Nanobody substitutions against an L-asparaginase N-terminal domain-containing protein

The nanobody covers a helix, the loop after it and an exposed strand edge on its target, an L-asparaginase N-terminal domain-containing protein from Actinomycetes. Glutamates and arginines surround a small hydrophobic patch on this surface. All structures and binding effects described here are computed, and none is measured.

Target sequence: MTDRILVLTTGGTIDKEYSLAGELVIGAPTVPRLLEPVLSTLEFRVEEVLAKDSLDLDDDDRALIRQRVLEAEEDRIVLTHGTDTMTATAEAIGTVRDRVVVLTGAMQPARMRDSDASFNLGAAVAAVQLLPPGVYVAMSGRVLPAGAVVKDRAAGVFLPA

Starting binder: QLQLVESGGGLVQAGGSLRLSCTASGFTGIMGWFRQGPGKEREFVASIGRSGRVAMYADSVKGRFTISRDNAKNTLYLQMNSLKSEDTAVYYCATTDGSRGAWDEEDEYAYWGKGTRVTVSS

This is the structural model for those sequences.
Amino acid sequence: MTDRILVLTTGGTIDKEYSLAGELVIGAPTVPRLLEPVLSTLEFRVEEVLAKDSLDLDDDDRALIRQRVLEAEEDRIVLTHGTDTMTATAEAIGTVRDRVVVLTGAMQPARMRDSDASFNLGAAVAAVQLLPPGVYVAMSGRVLPAGAVVKDRAAGVFLPA
Amino acid sequence: QLQLVESGGGLVQAGGSLRLSCTASGFTGIMGWFRQGPGKEREFVASIGRSGRVAMYADSVKGRFTISRDNAKNTLYLQMNSLKSEDTAVYYCATTDGSRGAWDEEDEYAYWGKGTRVTVSS
Repeated sequence: MTDRILVLTTGGTIDKEYSLAGELVIGAPTVPRLLEPVLSTLEFRVEEVLAKDSLDLDDDDRALIRQRVLEAEEDRIVLTHGTDTMTATAEAIGTVRDRVVVLTGAMQPARMRDSDASFNLGAAVAAVQLLPPGVYVAMSGRVLPAGAVVKDRAAGVFLPA
Repeated sequence: QLQLVESGGGLVQAGGSLRLSCTASGFTGIMGWFRQGPGKEREFVASIGRSGRVAMYADSVKGRFTISRDNAKNTLYLQMNSLKSEDTAVYYCATTDGSRGAWDEEDEYAYWGKGTRVTVSS
């Protein structure tokens, strides 16, 4: 077991920024910037897999995400993902027996002062160190296994299924 | 004025290794390596935070390249293993001026070295 955590990024609201035309668009990964000011001995490797809104992901995209999770050297993996289909990707990754995979994201862009991004990322980093091998979602102050979590779109929260 | 000087480039056969260094003349922020291959736009290779604990890599180099820094020597490194002909490029060292922008976007880097050439023969 390494002391290094892999962070895989896929886009979603956590990585959105305003374009020059005033539209929210997915920009570069924000995770390095969120992690850098944290005083810690933990090491992080950040890898951008995709840069898409989760509603734009297809089955090939989810297969690519699964492949990157399974081929990783690290056994502790945080995956940042758009919130609308995060649970679908969590289920598509399927059963993993030798690593902990925690999906997270943000309801507001990380660039916004009141974003939930730092909170969710912190929860995911803690969860990946404590949970048994498997796939989990860390959102809305909860950490729930894949298949046992749903997004309530009207309330903007993740709940037990 | 802050100066960045790259070294360690050269000619190497495919499958070989090289280690690039970049020495800075003053304070550095987030540091990165970028490269420009023949007829191509300059592209991101890897970046590393001030503490050396958070690193980001372009997909094309993951698992083969390792970025590191030694703040006591004010030096950035890029260990390049399993080199491919596609890695042939001029490699540039860069640093931010303390801004908190994206680590893989060249527009976020305020200071740049003149580059060191890497040629990978097949």

Numbering is sequential along each chain and follows no antibody scheme. Each round modifies the reference, meaning the best design so far, and is compared with it.

1. Substitution p.Arg53Gly removes a side chain in CDR2, the binder's second antigen-binding loop, that hydrogen-bonds to the backbone of target Val38 and Ser40 and rests against Thr41. The predicted effect on binding is strongly unfavorable. No reliable bound arrangement emerges, perhaps because glycine both gives up these contacts and loosens the binder backbone that pairs with target Phe44.

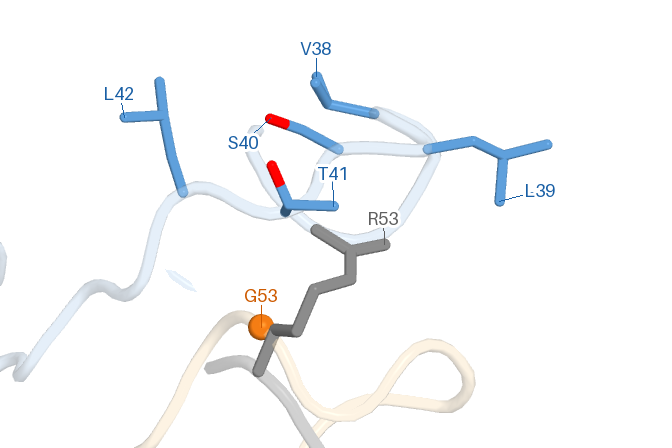
Substitution p.Arg53Gly, with the old side chain in gray, the new residue in orange and target Val38 to Leu42 in blue. The close-ups each come from a single predicted structure, whose polar contacts are dashed; some don't hold up in repeat predictions, and the text doesn't count them.

2. In the binder's third loop, CDR3, p.Ala102Trp enlarges a residue that only grazes target Ala28. Predicted binding after the change is weaker. The indole lies against target Thr30 and Arg111, but its bulk may be a poor match for this polar spot.

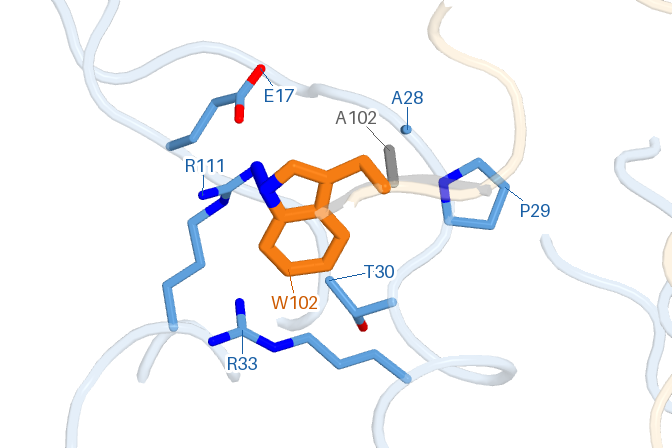
Substitution p.Ala102Trp near target Ala28, Thr30, Arg33 and Arg111.

3. Substitution p.Ser51Arg replaces a CDR2 serine in faint contact with target Glu36. Our model suggests that recognition of the target is essentially unaffected, so the reference stays. Arg51 hydrogen-bonds to the backbone of target Glu36 and Val38 and leans on Leu39. Meanwhile, binder Arg53 trades its contacts with target Val38 and Ser40 for a salt bridge to Glu43, so gains and losses may cancel.

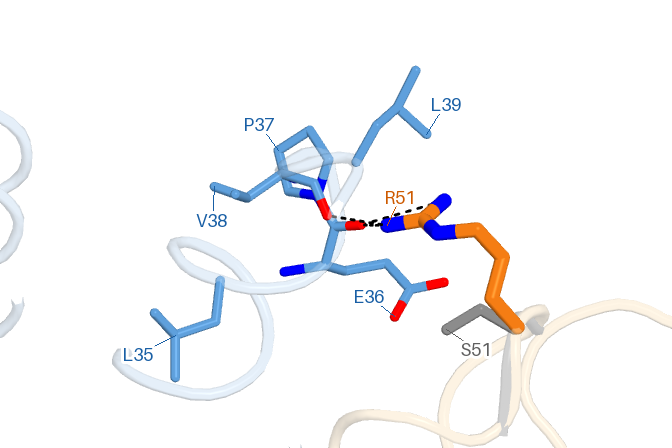
Substitution p.Ser51Arg beside target Leu35 to Leu39.

4. Substitution p.Arg100Tyr alters a CDR3 residue whose backbone hydrogen-bonds to target Arg33. For this binder, modelled association is about on par with the reference, which is retained. The tyrosine rests against target Arg33 in place of the hydrogen bond, apparently an even exchange.

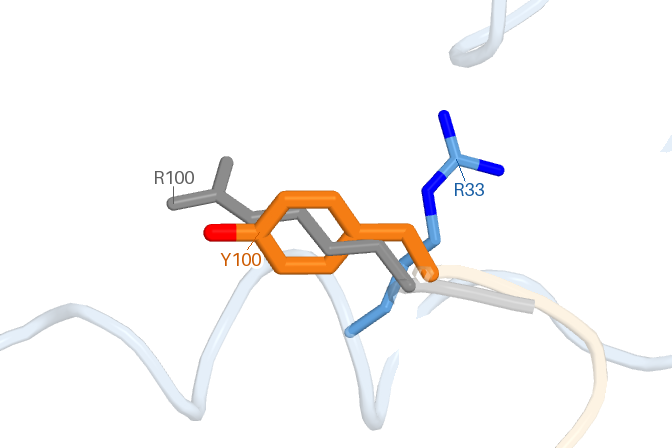
Substitution p.Arg100Tyr with target Arg33.

5. Substitution p.Ser99Asn lengthens a CDR3 residue that has no lasting contact with the target. According to the prediction, it makes the binder better at holding the target. Asn99 hydrogen-bonds to the backbone of target Arg33 and fits against Arg33 and Glu36, so the amide probably spans a gap that serine cannot. This variant becomes the reference.

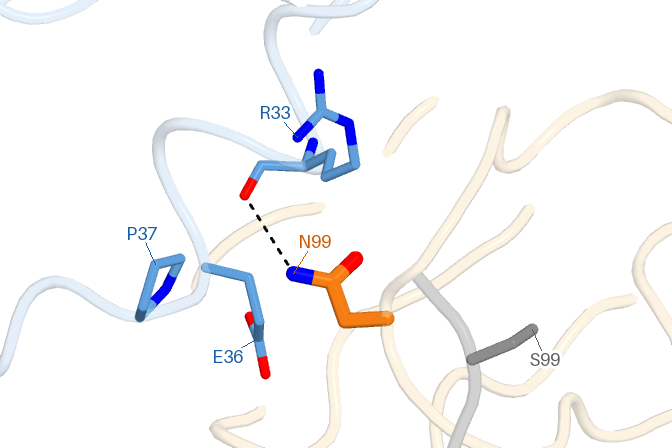
Substitution p.Ser99Asn near target Arg33, Glu36 and Pro37, with the old binder laid onto the new pose.

6. Substitution p.Gly49Lys puts a long, positive side chain on a CDR2 residue that just brushes target Glu36. The variant is predicted to be a severely compromised binder. It has no dependable modelled complex; despite the nearby negative charge, there may simply be no room for lysine.

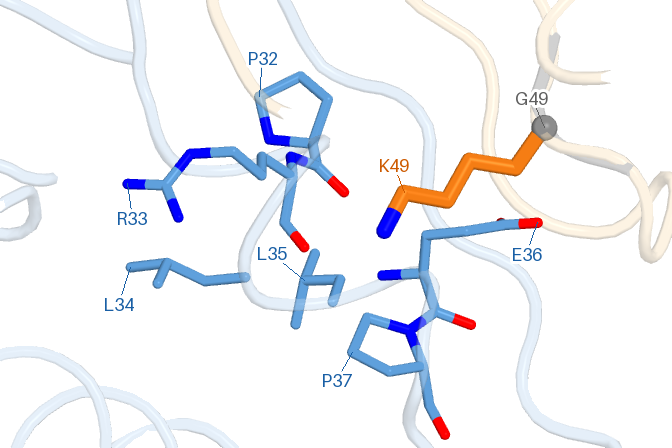
Substitution p.Gly49Lys laid onto the earlier design's pose, beside target Pro32 to Pro37.

7. Substitution p.Asp104Ser removes a CDR3 negative charge lying close to target Glu48. The computed effect on binding is favorable. Ser104 only skims target Ala28 and Pro29, while binder Ala102 settles against target Ala28. Relief of charge repulsion is the likely reason, and Ser104 joins Asn99 in the reference.

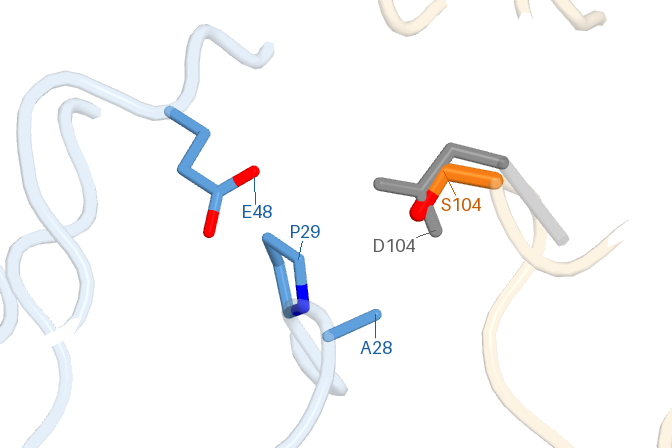
Substitution p.Asp104Ser with target Ala28, Pro29 and Glu48.

8. Substitution p.Gly49Ala adds a methyl group where binder glycine lightly touches target Glu36. Binding afterwards is expected to be much weaker. Alanine makes the same marginal contact, but binder Arg50 loses its backbone hydrogen bond to target Glu36, and binder Arg53 shifts from target Ser40 toward Thr41 and Glu43. Together with round 6, this suggests that the loop needs glycine's small size or backbone freedom.

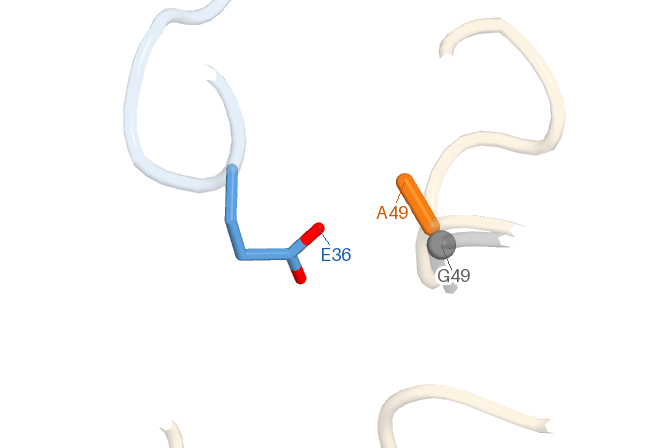
Substitution p.Gly49Ala beside target Glu36.

9. This round combines p.Ala55Leu and p.Ala102Asp. Binder Ala55 pairs through its backbone with target Phe44 and Val46, and binder Ala102 sits against target Ala28. Our model suggests that the pair greatly hinders recognition, and it cannot place the binder reliably. Leucine might disrupt the strand pairing, but the two effects cannot be separated.

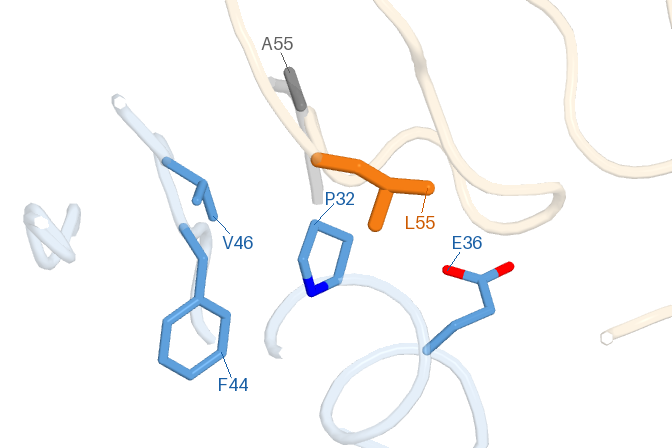
Substitution p.Ala55Leu laid onto the earlier design's pose, near target Pro32, Glu36, Phe44 and Val46.

10. Substitution p.Trp103Glu replaces the CDR3 ring system covering target Pro32, Arg33 and Glu36. Predicted association is heavily disfavored relative to the reference. Glu103 scarcely reaches target Ala28, and binder Tyr57 loses its backbone bond to target Val46. A smaller, charged side chain probably cannot replace the broad aromatic face on this helix.

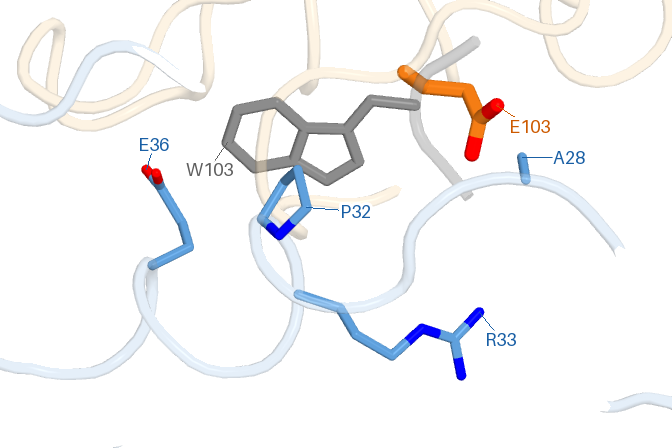
Substitution p.Trp103Glu with target Ala28, Pro32, Arg33 and Glu36.

11. Substitution p.Asn99Leu swaps the binder amide bonded to the backbone of target Arg33 for a hydrocarbon of similar size. According to the prediction, the binder becomes far worse at holding the target. Leu99 hardly meets target Arg33, and binder Ile30 and Ala102 lose their packing against target Glu36 and Ala28, respectively. The amide's hydrogen bond seems to matter more than its volume.

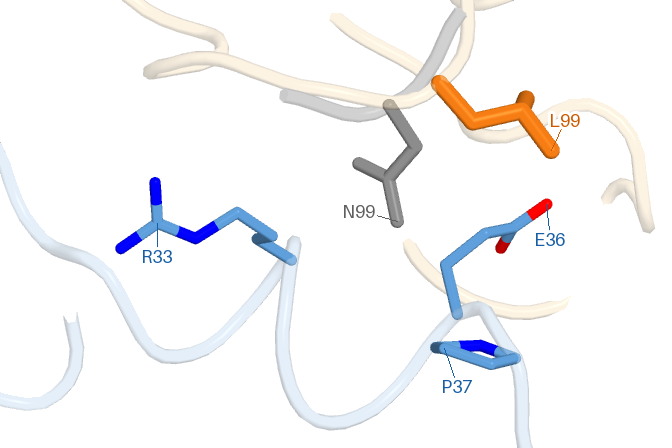
Substitution p.Asn99Leu near target Arg33, Glu36 and Pro37.

12. Substitution p.Asn99Glu puts an acid at the same binder position, where asparagine contacts target Arg33 and Glu36. The variant is modelled as a compromised binder. The hydrogen bond is gone, neighboring packing thins, and Glu99 lies near target Glu36, which probably repels it.

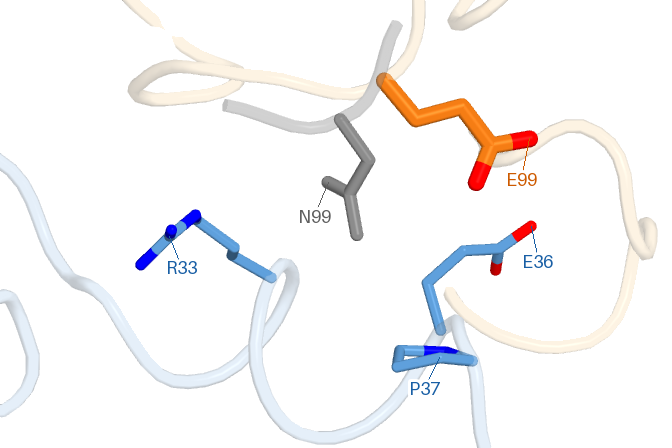
Substitution p.Asn99Glu near target Arg33, Glu36 and Pro37.

13. Substitution p.Arg53Val shortens a binder side chain that now hydrogen-bonds to the backbone of target Glu36, Val38, Ser40 and Leu42. The predicted effect on binding is unfavorable. Valine loses those bonds but touches target Ser40 and Phe44 and keeps the backbone pairing with Phe44. Its preference for strands may explain why the penalty is milder than that of glycine in round 1.

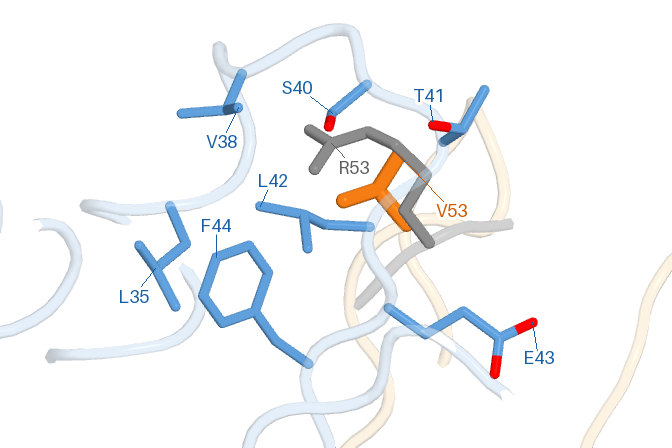
Substitution p.Arg53Val with target Val38, Ser40, Leu42 and Phe44.

14. This round combines p.Ser51Arg and p.Ala102Glu. Binder Ser51 grazes target Glu36, and binder Ala102 rests on target Ala28. Computed binding is stronger, and both substitutions enter the reference. Arg51 repeats its contacts from round 3, and binder Arg53 again pairs with target Glu43. Glu102 lies against target Ala28 and Thr30 and forms salt bridges with Arg33 and Arg111. Since Arg51 alone is neutral in round 3, these bridges plausibly supply the gain, although Glu102 is never tested alone.

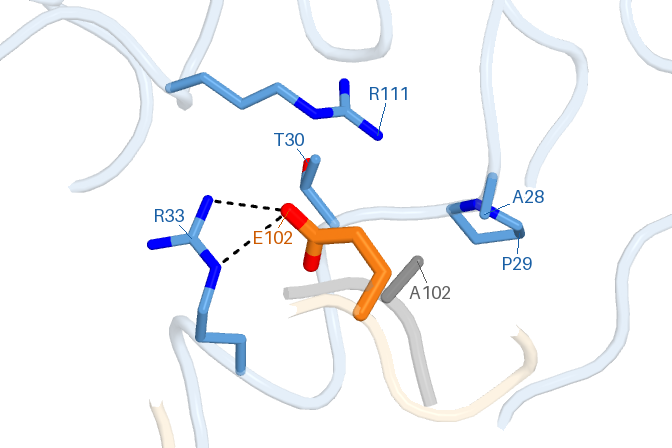
Substitution p.Ala102Glu among target Ala28, Thr30, Arg33 and Arg111.

15. This round combines p.Met56Tyr and p.Ser104Arg. Binder Met56 nestles against target Pro29, Pro32 and Val46, while binder Ser104 skims target Ala28 and Pro29. Our model suggests that the pair sharply hinders recognition. Tyr56 keeps the packing and hydrogen-bonds to target Glu48, with which Arg104 forms a salt bridge. However, binder Asn99 loses hold of target Arg33, and binder Glu102 comes away from target Thr30. The added bulk may displace CDR3, though neither substitution can be singled out.

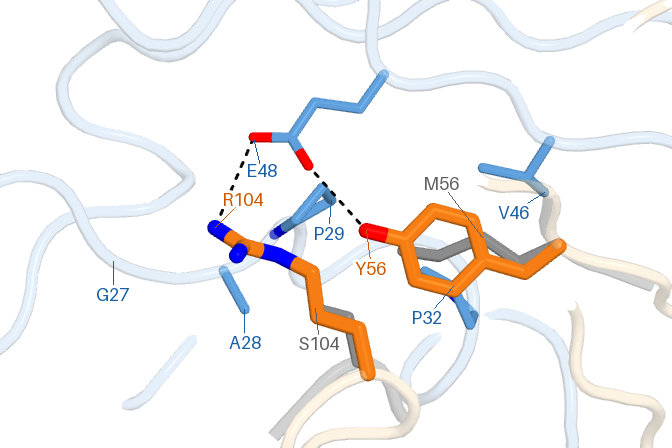
Substitutions p.Met56Tyr and p.Ser104Arg with target Ala28, Pro29, Pro32, Val46 and Glu48.

The best design overall is that of round 14, carrying p.Ser51Arg, p.Ser99Asn, p.Ala102Glu and p.Asp104Ser. Its predicted binding is far better than that of the starting binder, and its interface is modelled with confidence.

Final binder: QLQLVESGGGLVQAGGSLRLSCTASGFTGIMGWFRQGPGKEREFVASIGRRGRVAMYADSVKGRFTISRDNAKNTLYLQMNSLKSEDTAVYYCATTDGNRGEWSEEDEYAYWGKGTRVTVSS

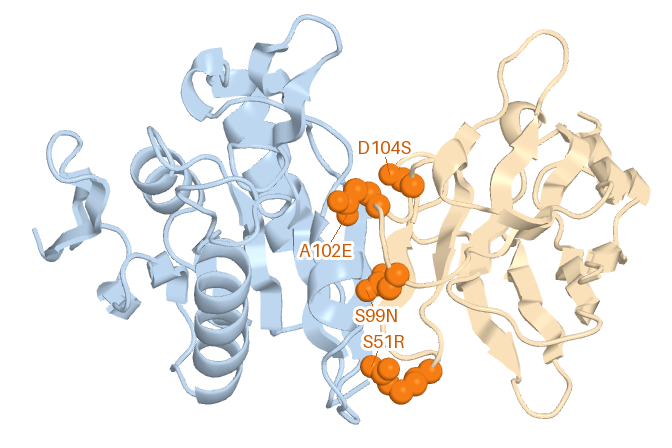
The whole final complex, with the target in pale blue, the binder in pale orange and the side chains that differ from the start as orange spheres.

Against this target, the predictions favor a binder whose backbone at positions 53, 55 and 57 pairs with target Phe44 and Val46. Hydrophobic binder residues Val54, Met56 and Trp103 cover the patch around target Pro32, while binder Asp59 and Lys62 form salt bridges with target Arg68 and Glu71. The preferred binder residues are glycine at 49, arginine at 53, a neutral hydrogen-bonding amide at 99, a large aromatic at 103 and a small, uncharged residue at 104. Glutamate at 102, facing target Arg33 and Arg111, is favored in company with binder Arg51.

The predictions argue against adding a side chain at binder position 49, shortening 53, placing tryptophan at 102 or leucine at 99, and putting acids at 99, 103 or 104. They also disfavor Leu55 combined with Asp102, and Tyr56 combined with Arg104. A new contact is best weighed against what the rest of the interface gives up to make it.